The target is an SCP2 sterol-binding domain-containing protein from Bacillus.

Target sequence: MSIFEPFIVSFNQKSHLHSLVRHAPLQVCIDTEKGVYFLSIENEVAHAPQQLNSINEGSDTVTISTSYNSALELLYGKIKLREAQTQQLLTISGSLRATLLLEAILFLAKPDEQCA

Starting nanobody, numbered sequentially along the chain: QVQLVESGGGLVQAGGSLRLSCAASGYTSSITEMGWFRQAPGKEREGVAAMFSLSGSTLYADSVKGRFTISRDKGKNTVYLQMDSLKPEDTATYYCAAATSADSFNAFDHWGQGTQVTVSS

All structures and binding changes described here are computed predictions, not laboratory measurements.

The binder's N106, in CDR3, only grazes the target's E57 and G58. What does N106M do? The edit is computed to be very unfavorable. The candidate has no reliable placement on the target, and the asparagine's faint contacts do not explain why. The starting design remains the current lead.

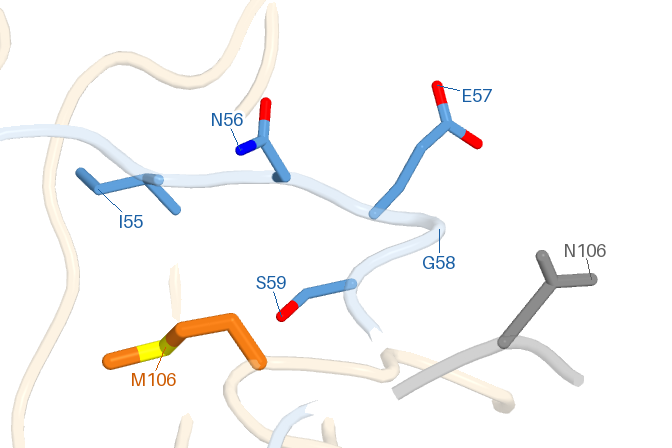
N106M, laid onto the earlier pose near target residues I55 to S59, with the old side chain gray, the new one orange and the target blue. Throughout, dashed lines are the polar contacts of just the one model drawn; some don't hold up in repeat predictions, and the text doesn't count them.

The binder's D103, also in CDR3, has no lasting contact with the target. How does D103L fare? Computed binding goes up sharply, and this candidate becomes the current lead. The leucine rests against the target's I92 and S93. Elsewhere, the binder's L59 reaches target F38, and its D62 and K65 engage target N53. A nonpolar side chain probably suits this partly hydrophobic patch better than a carboxylate, which is costly to take out of water.

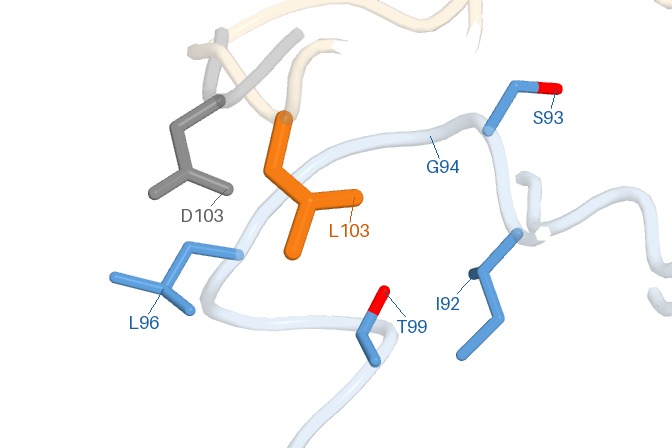
D103L beside target residues I92, S93, G94, L96 and T99.

In CDR2, the binder's S55 hydrogen-bonds to target D31 and lies against target G35. In CDR3, its S104 shares a backbone hydrogen bond with target L96. What follows from making S55G and S104G together? The predicted effect is strongly negative, and neither edit is kept. No dependable complex emerges. Glycines remove the hydroxyls and may loosen both loops, but this candidate cannot separate the two edits.

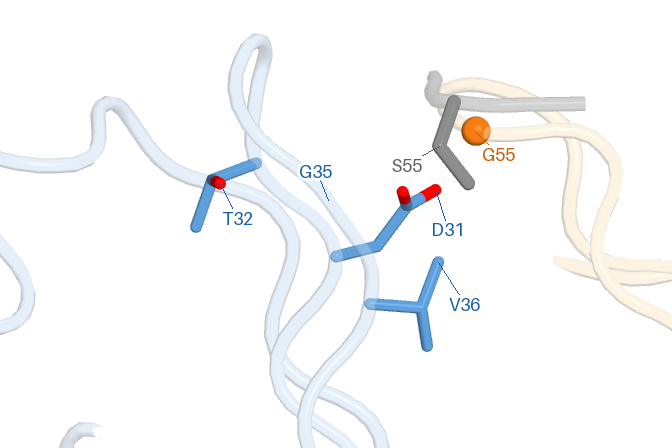
S55G with target residues D31, T32, G35 and V36.

The binder's T100, in CDR3, brushes the target's I92 and S93. What happens with T100N? The candidate is predicted to bind far more weakly and is dropped. Its position on the target becomes uncertain. Such light contacts cannot account for that, though the branched threonine may help shape the loop.

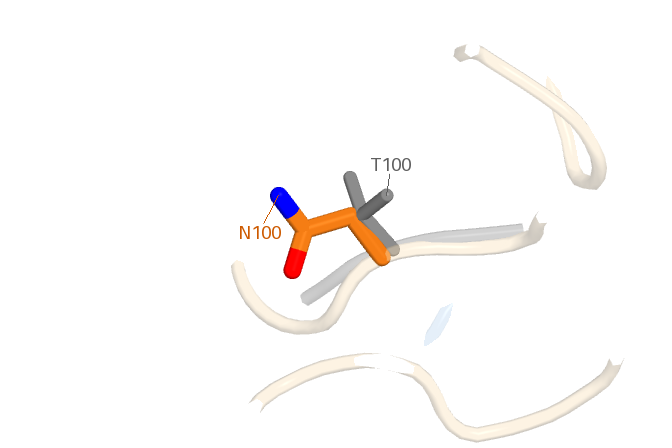
T100N, with no target residue close enough to be drawn.

The binder's A107, in CDR3, makes backbone hydrogen bonds with the target's E57 and G58. What is the effect of A107Y? Tighter binding is predicted, and the edit joins D103L in the current lead. The tyrosine keeps the bond to G58, lies across the target's T61, V62, T63 and S93, and hydrogen-bonds to T63. The binder's T100 also gains a backbone hydrogen bond to target S93. The ring likely covers strand surface that alanine cannot reach, while its hydroxyl suits the polar residues there.

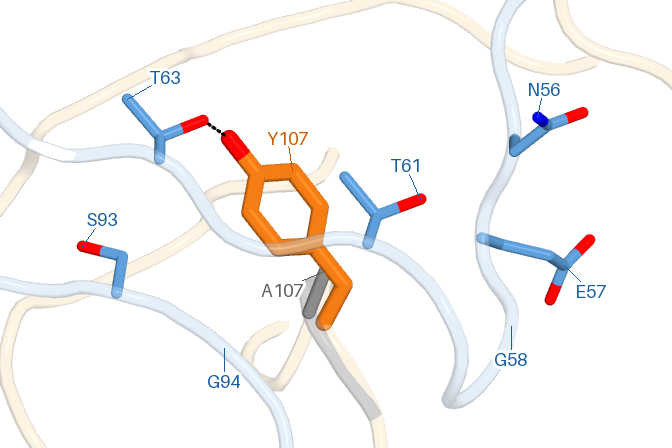
A107Y among target residues including E57, G58, T61, T63 and S93.

The binder's L54, in CDR2, makes a backbone hydrogen bond to target D31 and touches target T32 and E33. How does L54P compare? Computed binding falls steeply, so leucine stays. The proline only skims the target's D31 and S65, and the neighboring binder S55 loses its backbone bond to D31 and its contact with G35. Proline has no amide hydrogen to donate and restricts the backbone, which probably disrupts the loop's hold on the aspartate.

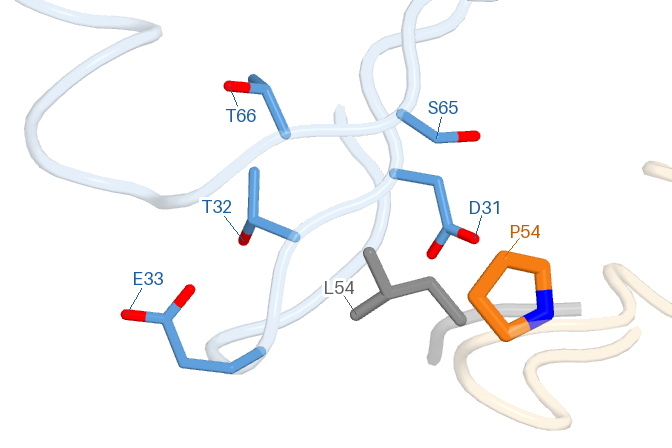
L54P near target residues D31, T32, E33, S65 and T66.

The binder's A102, in CDR3, has just a glancing contact with target G94. Does A102T change the prediction? The edit is predicted to be harmless but brings no gain, and the current lead stands. The threonine finds no consistent partner on the target, so this side chain probably contributes little to the interface.

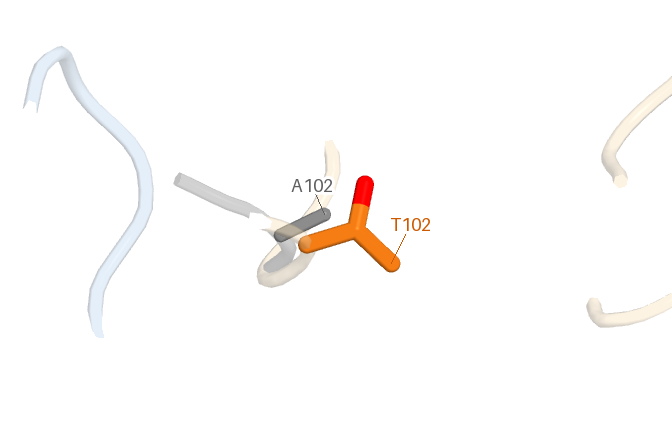
A102T, with no target residue near enough to be shown.

The binder's F52, in CDR2, sits against the target's C29, D31, V36, F38 and T63. What comes of F52I? It is computed to be highly unfavorable and is discarded. Of those partners, isoleucine retains only D31, and the binder's L54 loses its backbone bond to that residue. Being hydrophobic is apparently not enough: the broad, flat ring seems necessary to span this patch and seat the rest of CDR2.

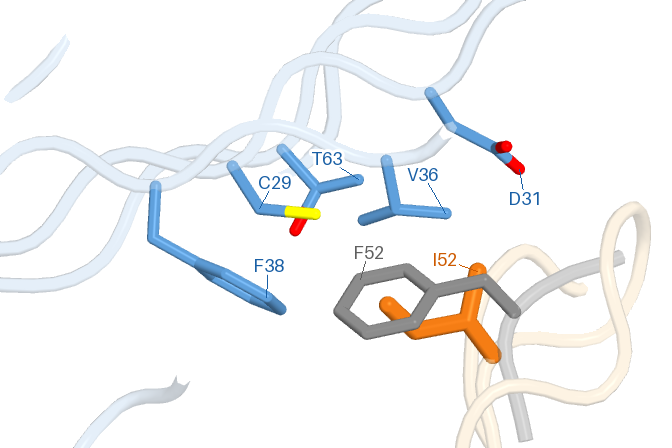
F52I facing target residues C29, D31, V36, F38 and T63.

In CDR3, the binder's T100 has a backbone hydrogen bond to target S93, and its F108 leans on the target's I55, N56 and E57. How do T100A and F108T fare together? Much weaker binding is predicted, and both are set aside. The candidate cannot be placed on the target with any certainty. Losing the ring's cover over the target loop is a plausible cause, but so is losing the threonine, whose earlier replacement also did badly.

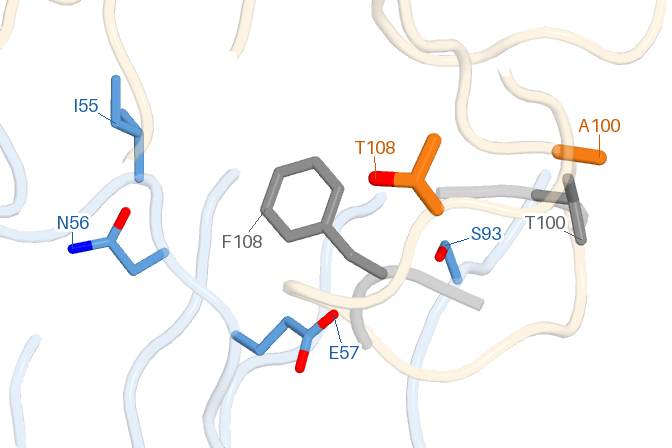
F108T and T100A with target residues I55, N56, E57 and S93.

The binder's L59, in CDR2, contacts the target's F38, L52 and I55, while its F105, in CDR3, grazes the target's S59 and S95. What do L59V and F105L do as a pair? Computed binding is essentially unchanged, and neither is carried forward. The valine keeps L52 and I55 but no longer reaches F38, and the new leucine is as peripheral as the phenylalanine. Both positions seem to accept a smaller nonpolar residue, unless opposing effects cancel.

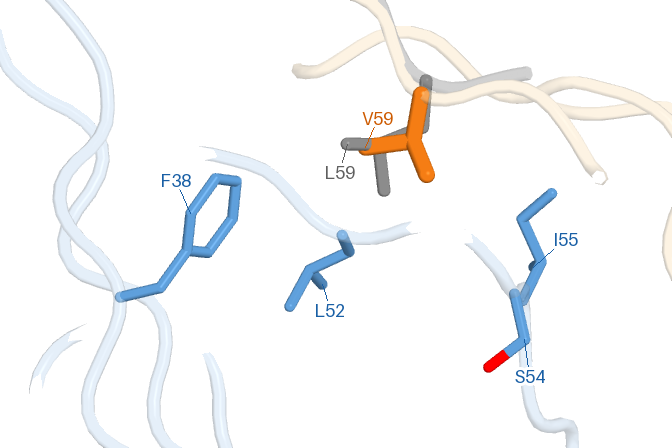
L59V beside target residues F38, L52, S54 and I55.

In the current lead, the binder's L103 lightly touches the target's G94 and L96. What about L103M? The predicted effect is neutral, so leucine is retained. Methionine settles against the target's I92, L96 and T99, yet the added contact brings no computed benefit. This suggests that nonpolar character matters more here than exact shape.

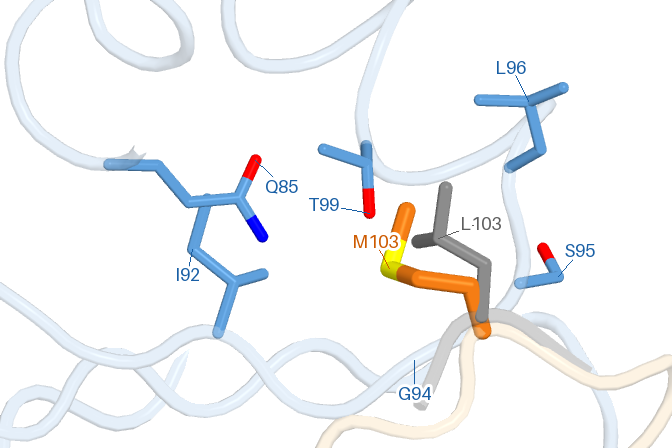
L103M among target residues including I92, G94, L96 and T99.

The binder's S55 hydrogen-bonds to target D31 through both backbone and side chain, next to target G35. How does S55K turn out? The edit is predicted to be very harmful and is not adopted. Lysine loses those bonds and makes only passing contact with the target's D31, T32 and E33. A positive charge might seem apt beside acidic residues, but the long chain probably cannot reproduce serine's close fit.

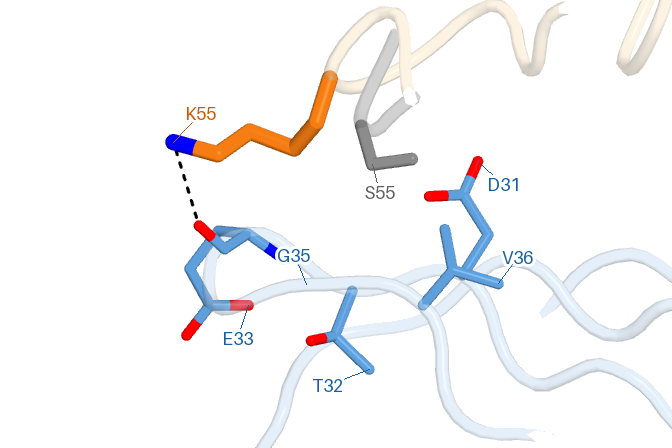
S55K near target residues D31, T32, E33, G35 and V36.

The binder's Y107 covers the target's T61, V62, T63 and S93, with hydrogen bonds to T63 and the backbone of G58. What does Y107L do? Computed binding drops a long way, and tyrosine stays. Leucine touches T61 and S93 and bonds to the backbone of target E57, but loses V62 and T63. The binder's D62 and K65 also let go of target N53. Like alanine, leucine lacks the ring and hydroxyl that likely make tyrosine suit this surface.

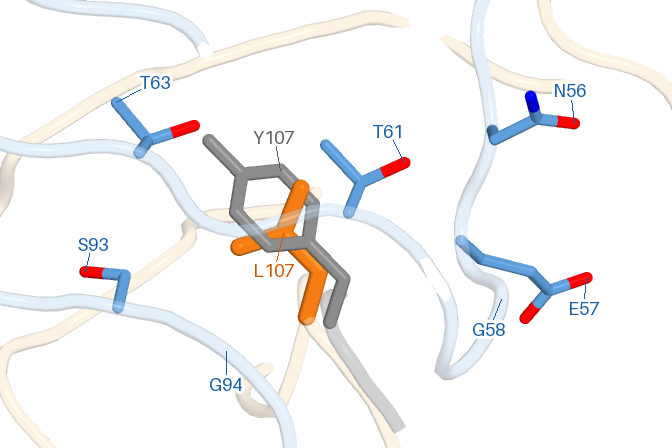
Y107L with target residues including E57, G58, T61, T63 and S93.

The binder's L54 lies by the target's T32 and E33, its backbone bonded to target D31. What is the result of L54I? The candidate is predicted to bind about as tightly as the current lead, which stays in place. Isoleucine preserves the backbone bond and contacts the target's D31, T32, S65 and T66. Set beside the proline result, this suggests that the backbone interaction matters more than the side chain's branching.

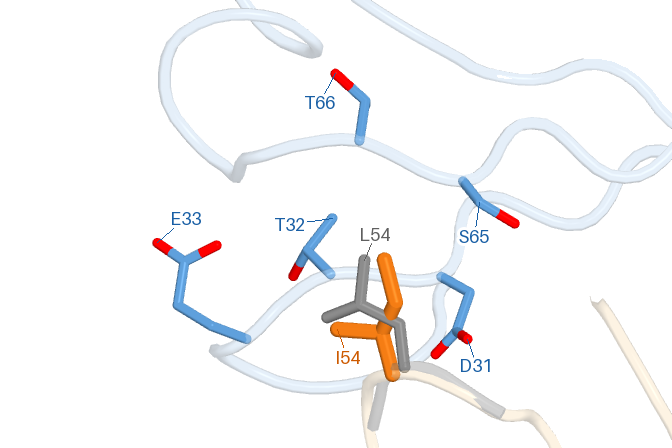
L54I beside target residues D31, T32, E33, S65 and T66.

With the binder's S55 bonded to target D31 and resting on target G35, what does S55G do on its own? The predicted effect is large and negative, so serine is kept. Glycine retains the backbone bond to D31 but loses the side-chain bond and the G35 contact. Since both a longer and a smaller residue fare badly, the short hydroxyl is probably what counts. This edit could explain the earlier double-glycine result, leaving the effect of S104G unknown.

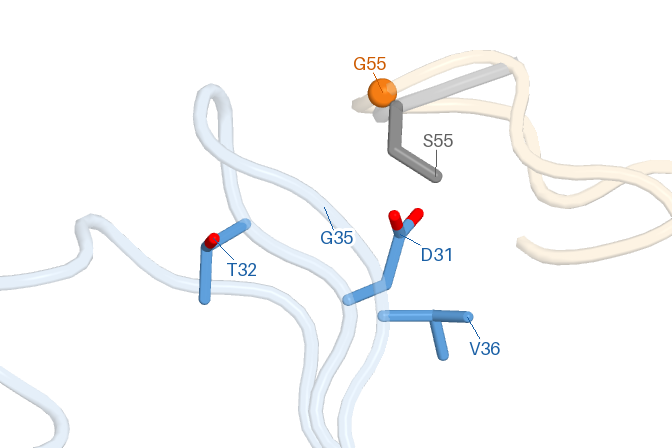
S55G alone, with target residues D31, T32, G35 and V36.

The binder's T32, in CDR1, touches and hydrogen-bonds to target S93, while its F105 skims the target's S59 and S95. How do T32N and F105D fare together? The pair is computed to be favorable, and both enter the current lead. The asparagine hydrogen-bonds to the target's S65, T91 and S93, whereas the aspartate stays at the margin. The binder's S53 gains a backbone bond to target D31, though its W111 loses contact with target E57. An amide plausibly suits this hydroxyl-rich surface, and aspartate may suit an exposed position, but neither edit is tested alone.

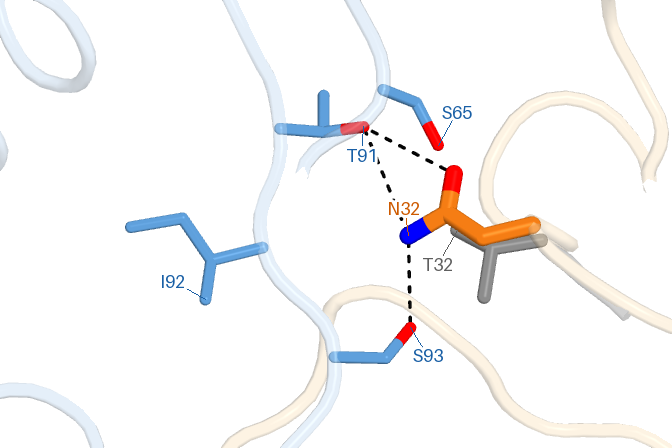
T32N with target residues S65, T91, I92 and S93.

The best design overall carries T32N, D103L, F105D and A107Y. It is predicted to bind much more tightly than the starting nanobody, with a confidently modelled interface.

Final sequence: QVQLVESGGGLVQAGGSLRLSCAASGYTSSINEMGWFRQAPGKEREGVAAMFSLSGSTLYADSVKGRFTISRDKGKNTVYLQMDSLKPEDTATYYCAAATSALSDNYFDHWGQGTQVTVSS

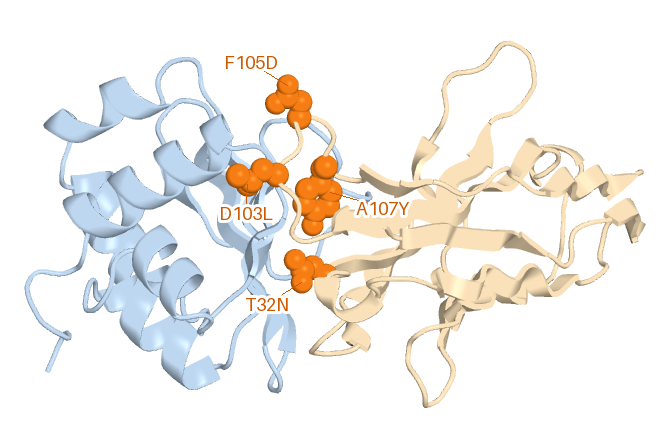
The whole final complex, with the target pale blue, the binder pale orange and the side chains that differ from the start as orange spheres.

Against this target, the predictions favor a CDR2 fitted closely around the target's D31. That means an aromatic ring at binder position 52 to span target C29, V36 and F38, leucine or isoleucine at binder 54 with its backbone free to hydrogen-bond, and serine at binder 55. In CDR3, they favor leucine or methionine at 103 near target L96, and tyrosine at 107 across target T61 to T63. Asparagine at binder 32 appears to suit the target's S65, T91 and S93, and phenylalanine at binder 108 to suit its I55 and E57, though both conclusions rest on paired edits. Binder positions 59, 102 and 105 look more permissive.

The predictions disfavor isoleucine at binder 52, proline at 54, glycine or lysine at 55, aspartate at 103, and alanine or leucine at 107. They also favor keeping the binder's T100 and N106, a reminder that a residue with little target contact is not necessarily free to change.